Predicted effects of mutations in a nanobody against a peroxiredoxin

The target, a predicted peroxiredoxin from Hyphomicrobiales, presented a largely polar site in which acidic and basic side chains were interspersed with a few small apolar ones. A binder to such a surface has to displace water from polar groups and offer them suitable partners in return. All structures and effects described here came from computational prediction and may not reflect real binding.

Target sequence: MHFAISATYGPTDPTRAMLPFIFATSAVQSGDSVTLMLFADAVFTAIEGVGAKLVPVGPPNRYEEIAAHPNVTLMVCKPCVEARGLAASALDKRVKLAGMNEFHAAAKQPDSRVVNF

Starting nanobody (VHH) sequence: QVQLVESGGGLVQAGGSLRLSCAASGSIDEIIRMGWYRQAPGKERELVAAIAEDGDGAYYADSVKGRFTISRDNAKNTVYLQMNSLKPEDTAVYYCAALLENEIGAYWGQGTQVTVSS

Predicted complex (target, then binder):
Amino acid sequence: MHFAISATYGPTDPTRAMLPFIFATSAVQSGDSVTLMLFADAVFTAIEGVGAKLVPVGPPNRYEEIAAHPNVTLMVCKPCVEARGLAASALDKRVKLAGMNEFHAAAKQPDSRVVNF
Amino acid sequence: QVQLVESGGGLVQAGGSLRLSCAASGSIDEIIRMGWYRQAPGKERELVAAIAEDGDGAYYADSVKGRFTISRDNAKNTVYLQMNSLKPEDTAVYYCAALLENEIGAYWGQGTQVTVSS
């Protein structure tokens, strides 16, 4: 099964920012594949060095595990990055700059489920 | 399309070492990450180690840190897992996986059995 996960919360709400990564961890541990798209302020989590340093209240930080995972495609919304003045070079090298078309394609797969955070 | 072939599994006594290999062929220029997973009977599949295409930084599960080393030989398109100080708890089928830039989900090898006797 594939999970297309959208995330909109950034580092100013570290617990909500981490929840999509917690869901992704459960999915890949069950043998599922994941597309995780960071929209809006969630793009800030993908700045080099930022995601790994979040301190959520309750859940562990799963950023590094998920960003390294061979069954996860970590996407960052390119228009969201541009609107916020972020250089692509400032982002984690493991992310894919993408847009709504790429997320829609992932969500459209026959065995896909969509989860929004 | 990518094909992955694992080798190097086998039976070893606790405290011993094995080196797993995963040879990649096909559309290898599109690979952005490779990793090793393991699955013991009755347990969920676990990411053991992963390495990016450019070799920039390796990820290790806490259970294997300091004992296992992932490496890549770009000339041979091969990823290795050096497993030292093996324990009976490391007994599992080990799978190689590769993520390609423009595809959803990983490509998987057939798996290689590692058995660590006490």

Residues were numbered sequentially along each chain, not by an antibody scheme. The starting nanobody could not be placed on the target with confidence. Each mutant was made from, and compared with, the best design up to that point, called the template.

(1) The mutation modeled in this case was G57R, in CDR2, and it appeared to enhance binding. With glycine there had been no reliable pose, whereas the arginine formed salt bridges with target E48, E64 and D92. It also packed against target R94 despite their like charges. A long cationic side chain reaching three carboxylates probably outweighed that repulsion and anchored the loop. G57R was carried forward.

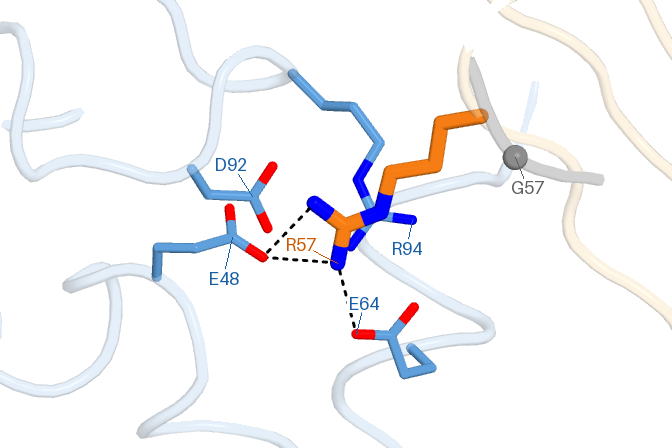
G57R beside target E48, E64, D92 and R94, with the old side chain in gray, the new one in orange and target residues in blue. Dashes in these pictures mark polar contacts in a single prediction; the discussion ignores those that don't recur across predictions.

(2) The CDR1 mutant R33K was assessed, and its predicted effect was beneficial. The arginine had rested on target A68 and hydrogen-bonded to the backbone of target H69, V72 and R94. Lysine kept the first three interactions, exchanged the R94 bond for one to target A67, and added packing on target P70. Its compact ammonium group may have fitted this cluster of backbone carbonyls better than the broad guanidinium did. The mutant became the template.

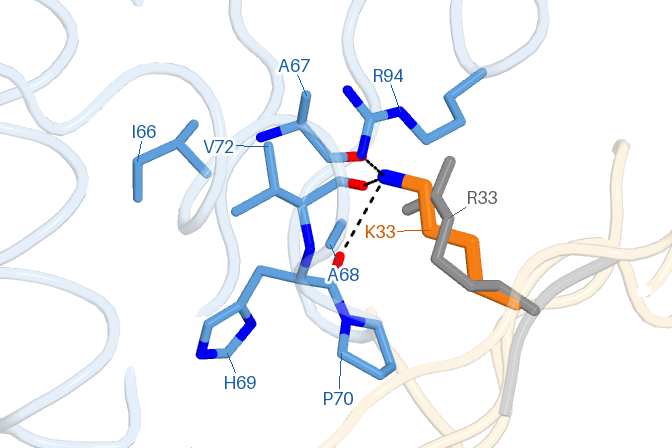
R33K with target A67, A68, H69, P70, V72 and R94.

(3) Against the template, R57Y likely tied on binding. The arginine's salt bridges to target E48 and E64 gave way to a hydrogen bond with E48, another with the backbone of target K93, and packing on E48, K93 and R94. Elsewhere, binder D56 gained a salt bridge to target K93, and binder A106 met target P70. These additions, with relief of the repulsion from R94, plausibly offset the lost ion pairs. The template kept R57.

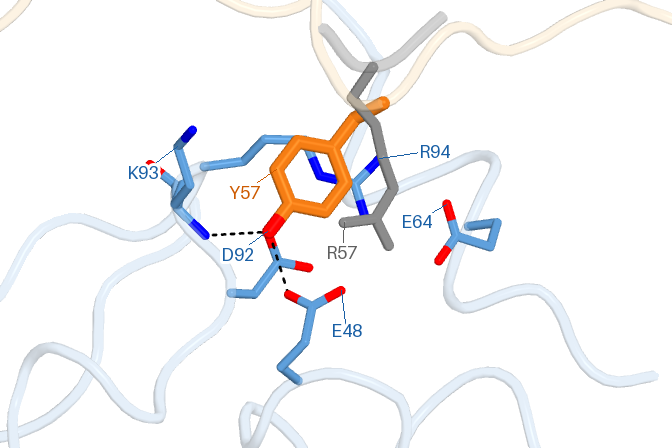
R57Y with target E48, E64, D92, K93 and R94.

(4) If R57H were made, binding would probably be compromised. Histidine preserved the packing on target R94 but lost the salt bridges to target E48 and E64, and a new contact between binder A97 and target P70 did not compensate. Shorter than arginine or tyrosine and mostly uncharged, it apparently could not engage the acidic patch as either had done. R57 was again retained.

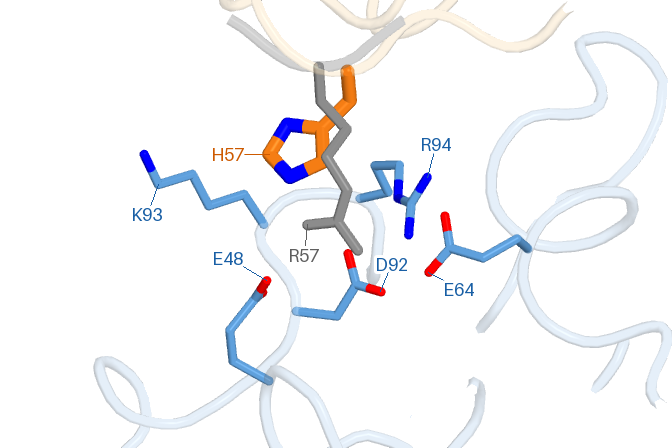
R57H with target E48, E64, D92, K93 and R94.

(5) K33V: predicted binding deteriorated sharply versus the template. The lysine had hydrogen-bonded to the backbone of target A67, H69 and V72, and without it no convincing complex emerged. Valine is short and has no side-chain donor, so it would presumably have left those carbonyls without a partner. The mutation was discarded.

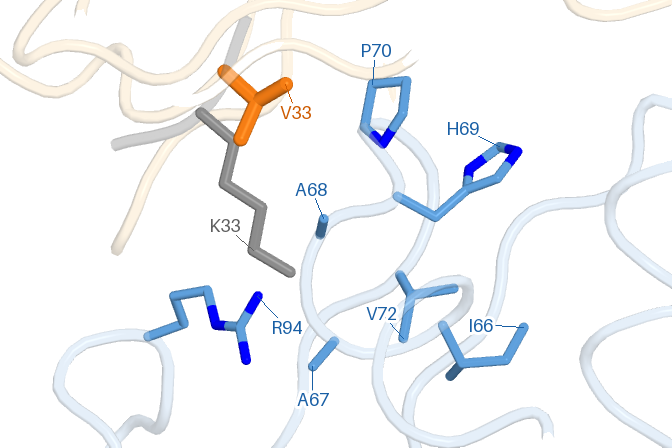
K33V with target A67, A68, H69, P70 and V72.

(6) The prediction for A52F in CDR2 together with I104L in CDR3 was improved binding. Alanine had only grazed target R94, whereas phenylalanine packed on both target K93 and R94, whose long side chains can lie against an aromatic ring. Leucine touched the same target residues as isoleucine had: H2, A106 and Q109. Binder D56 also gained a salt bridge to K93. The contacts changed more around position 52, but neither mutation was tested alone, so the credit could not be assigned. Both entered the template.

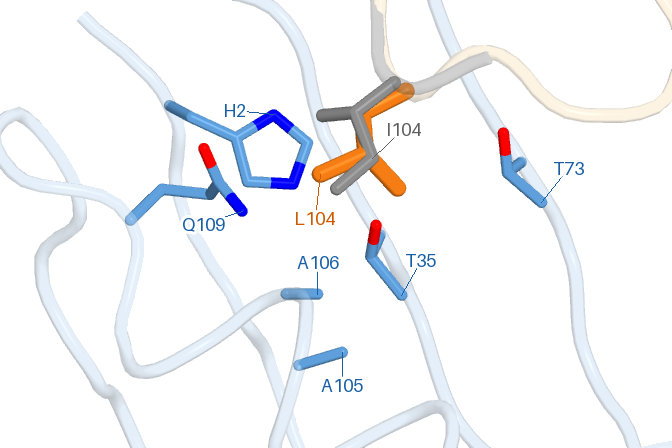
I104L with target H2, T35, T73, A106 and Q109.

(7) The mutation modeled next was I28V, in CDR1, and it appeared to leave binding unaffected. Neither residue made a persistent contact with the target, so removing one methylene group presumably mattered little. The template was unchanged.

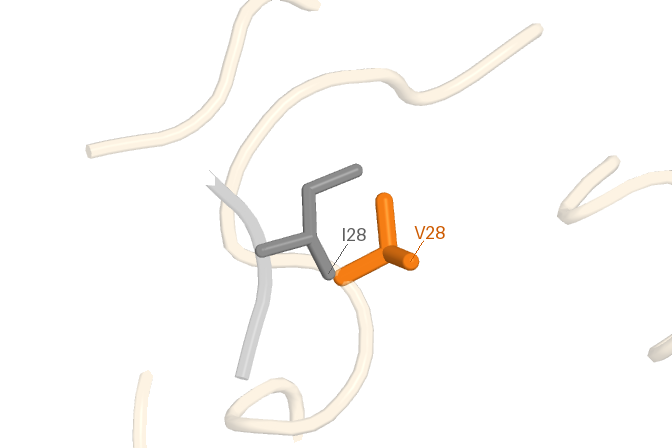
I28V, with the old binder laid onto the new pose and no target residue near enough to be drawn.

(8) The CDR3 mutant L99I was evaluated and predicted to be strongly detrimental. Leucine had lain against target P70, and the isoleucine mutant could not be positioned reliably. Because the two residues are equal in size and similarly apolar, shape was the likely cause: branching next to the backbone may have crowded P70 or distorted the binder's loop. L99I was not adopted.

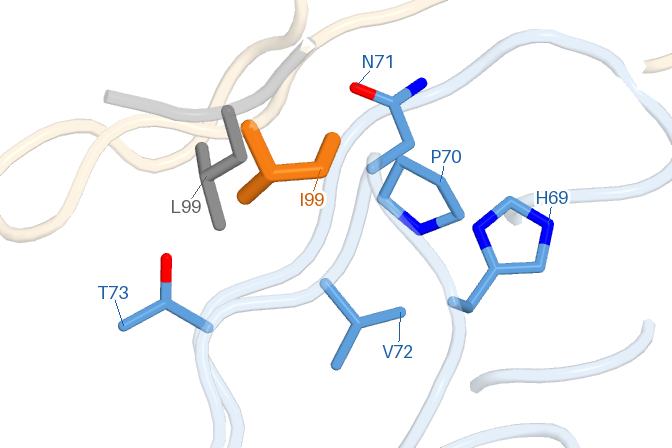
L99I, laid onto the earlier design's pose, with target H69, P70, N71, V72 and T73.

(9) Against the template, the CDR2 pair A50Q and Y59E likely lost heavily on binding. Binder A50 had packed on target A68 and P70, and binder Y59 on target E64, E65 and A68, but the mutant had no dependable pose. Glutamine may have been too large for the alanine's space, and glutamate would have put a negative charge beside two target carboxylates. Either could have been responsible, and neither was kept.

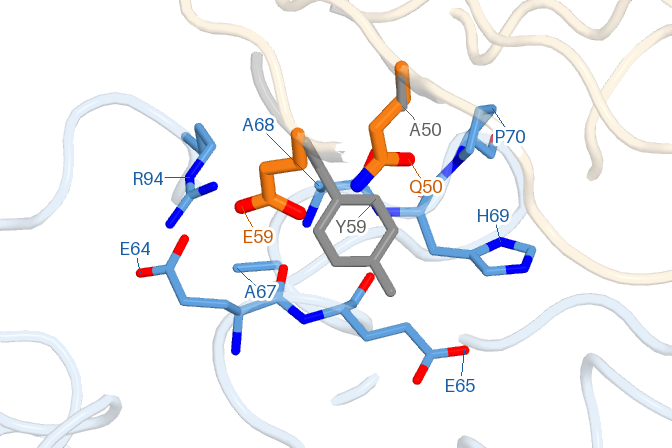
A50Q and Y59E, laid onto the earlier design's pose, with target E64, E65, A68 and P70.

(10) If L104E were made, binding would probably be severely compromised. Leucine had covered target H2, A106 and Q109, while glutamate left the placement of the binder uncertain. This patch had accommodated both isoleucine and leucine, which suggested that it suited an apolar side chain and could not repay the cost of burying a charge. L104 stayed.

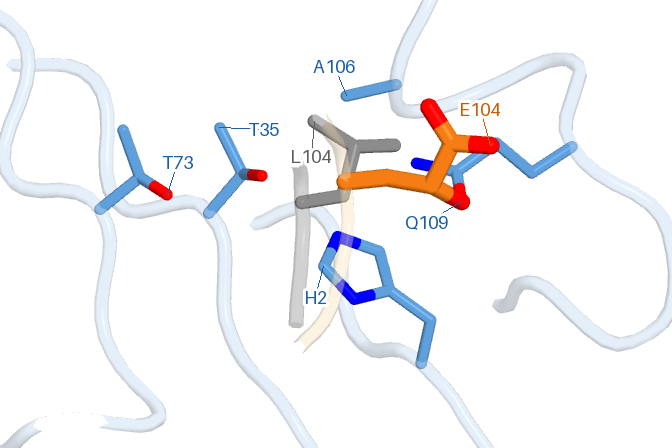
L104E with target H2, T35, T73, A106 and Q109.

(11) A50E: predicted binding fell far below that of the template. The alanine's methyl group had sat against target A68 and P70, and no credible pose was found with glutamate. A larger, charged side chain was probably ill suited to this close apolar contact, although size and charge were not separated. The template kept A50.

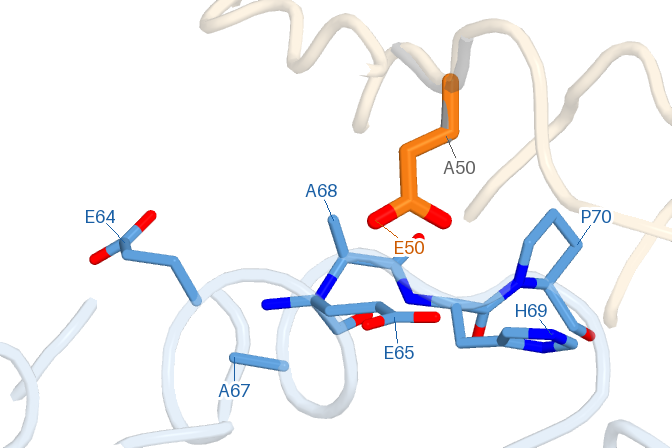
A50E, laid onto the earlier design's pose, with target E64, E65, A68, H69 and P70.

(12) The prediction for D54W, in CDR2, was greatly impaired binding. Aspartate had formed a salt bridge with target K93, which tryptophan merely brushed. The salt bridge from binder D56 to the same lysine also disappeared, as did the packing of binder A50 on target P70. The indole thus seemed to remove charge pairing and disturb its neighbors while adding little contact of its own. It was not carried forward.

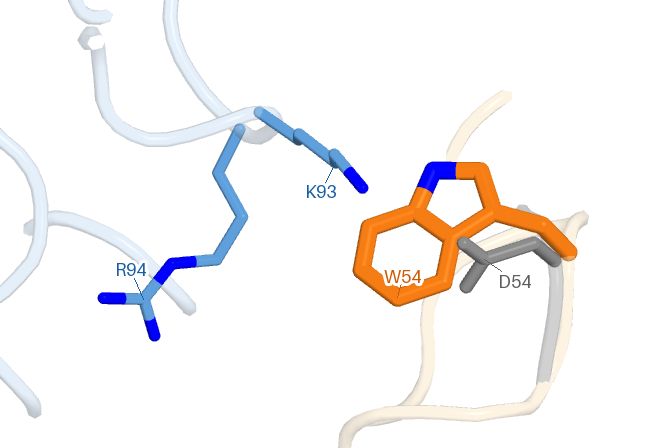
D54W with target K93 and R94.

(13) Modeled here was K33P, which appeared to impair binding severely. The lysine's three hydrogen bonds to the target backbone and its packing on target A68 and P70 gave way to an unresolved pose. Like valine, proline has no side-chain donor, and its ring may also have strained CDR1. K33 was retained.

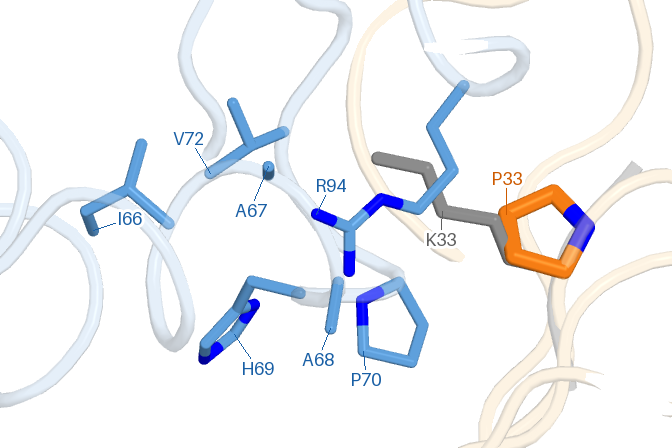
K33P, laid onto the earlier design's pose, with target A67, A68, H69, P70 and V72.

(14) The double mutant D56Y and Y59K was assessed, and its predicted effect was strongly detrimental. Binder D56 had paired with target K93, and binder Y59 had lain across target E64, E65 and A68. No trustworthy pose remained. Lysine might have been expected to suit the two glutamates, but any such attraction apparently failed to make up for the combined loss of a ring and a salt bridge. The individual effects were unknown, and both mutations were dropped.

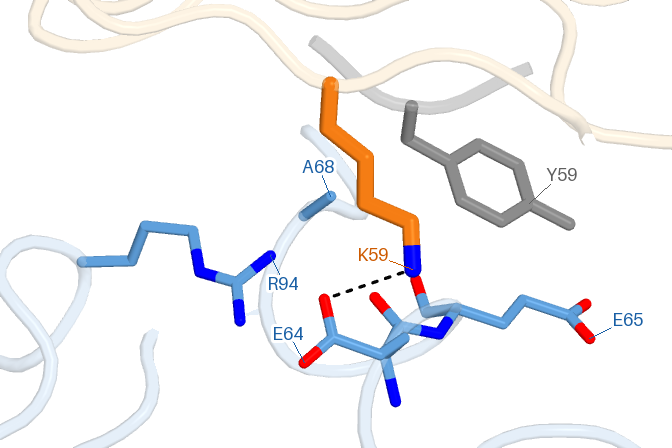
Y59K with target E64, E65, A68 and R94.

(15) Against the template, F52S with D56F likely lost on binding. Binder F52 had packed on target K93 and R94, and binder D56 had formed a salt bridge with K93, but neither replacement kept a lasting target contact. Binder K33 also lost its packing on target A68. A ring at position 56 evidently did not stand in for the one at 52, though the loss could not be divided between the mutations. The template was unchanged.

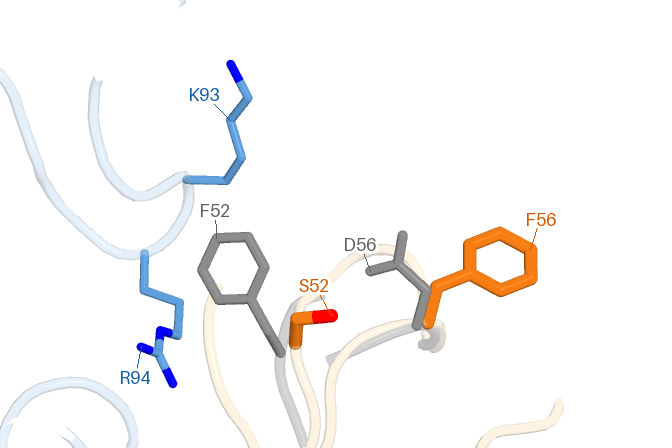
F52S and D56F with target K93 and R94.

(16) If N102K were made in CDR3, binding would probably be much weaker. Asparagine had made only marginal contact with target K96, yet the mutant yielded no reliable pose. So small a contact could hardly explain the loss, and repulsion between the new lysine and K96 was a more plausible cause. N102 stayed.

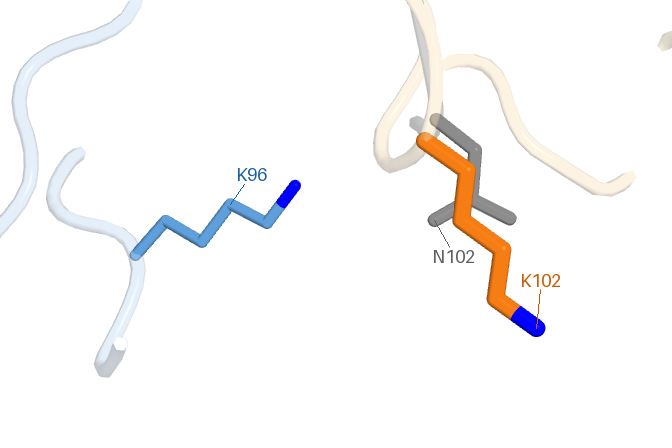
N102K with target K96.

(17) L99G: predicted binding improved over the template. Leucine had packed on target P70, which glycine scarcely reached, and the contacts of binder A50 with P70 and binder L104 with target Q109 were also lost. The contacts therefore did not explain the gain. Taken with L99I, the result suggested a crowded or conformationally demanding position, where glycine may have let CDR3 settle more easily. L99G was carried forward.

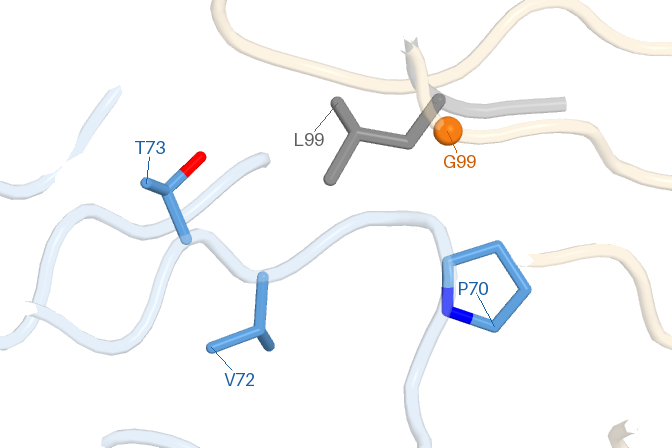
L99G with target P70, V72 and T73.

(18) The prediction for G55D, in CDR2, was impaired binding. Glycine had no consistent target contact, and aspartate only skimmed target K93 and R94 without forming a salt bridge. Binder K33 gained packing on target H69 but lost its bond to the target A67 backbone. Binder F52 exchanged target K93 for A68, and binder R57 lost its salt bridge to target E64. These scattered changes suggested that the loop relied on glycine for its shape, and G55 was kept.

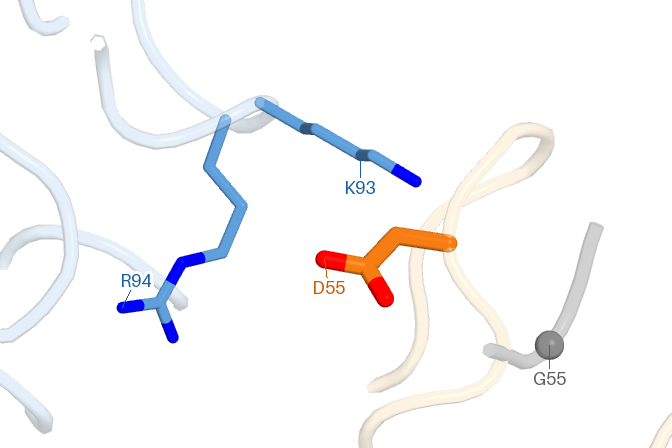
G55D with target K93 and R94, the old binder being laid onto the new pose.

(19) The mutation modeled in this case was K33S, and it appeared to impair binding severely. Lysine had bonded to the backbone of target A67, H69 and V72 and packed on target P70, whereas serine gave no settled pose. Its hydroxyl can donate a hydrogen bond but probably lacked the reach and charge to serve three carbonyls. The template kept K33.

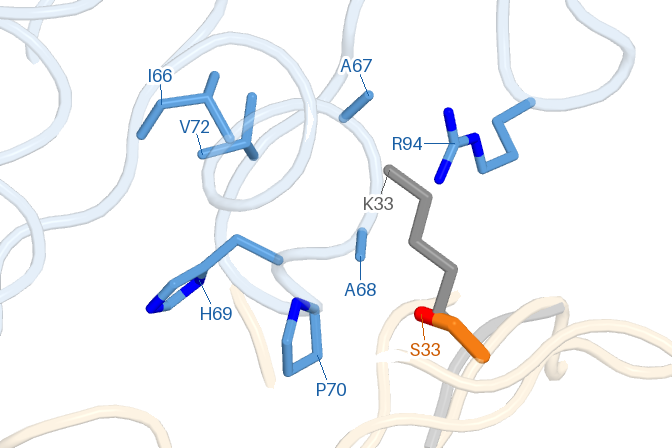
K33S, laid onto the earlier design's pose, with target A67, A68, H69, P70 and V72.

The best design overall was mutant 17, which carried R33K, A52F, G57R, L99G and I104L. It was predicted to bind far better than the starting nanobody, and its interface was modeled with confidence.

Final sequence: QVQLVESGGGLVQAGGSLRLSCAASGSIDEIIKMGWYRQAPGKERELVAAIFEDGDRAYYADSVKGRFTISRDNAKNTVYLQMNSLKPEDTAVYYCAAGLENELGAYWGQGTQVTVSS

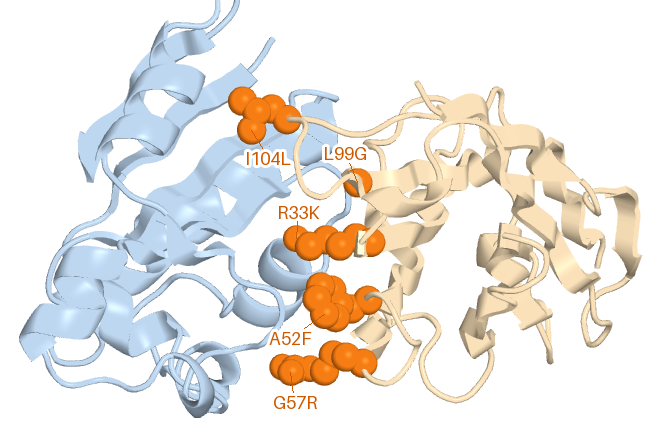
The whole final complex, with the target in pale blue, the binder in pale orange and side chains that differ from the start as orange spheres.

The predictions favored two polar anchors on the binder. Position 33 needed a long cationic donor, preferably lysine, for the backbone of target A67, H69 and V72. Position 57 needed a side chain able to reach the acidic patch of target E48, E64 and D92, with arginine and tyrosine performing about equally and histidine less well.

Around these, the favored design placed a small A50 on target A68 and an apolar L104 on target H2 and A106. Binder F52 lay on target K93 and R94, and binder Y59 on target E64, E65 and A68, although neither ring was tested alone. Further contacts, never varied, came from binder Y37 and L47 on target H69, binder E44 on target Q29, and binder A97, A106 and W108 around target P70 and N71.

The predictions also favored glycine at binder positions 55 and 99, and aspartate over tryptophan at 54, although its salt bridge to target K93 was not among the final contacts. They argued against short side chains at 33, glutamate at 50 or 104, isoleucine at 99, and lysine at 102 beside target K96.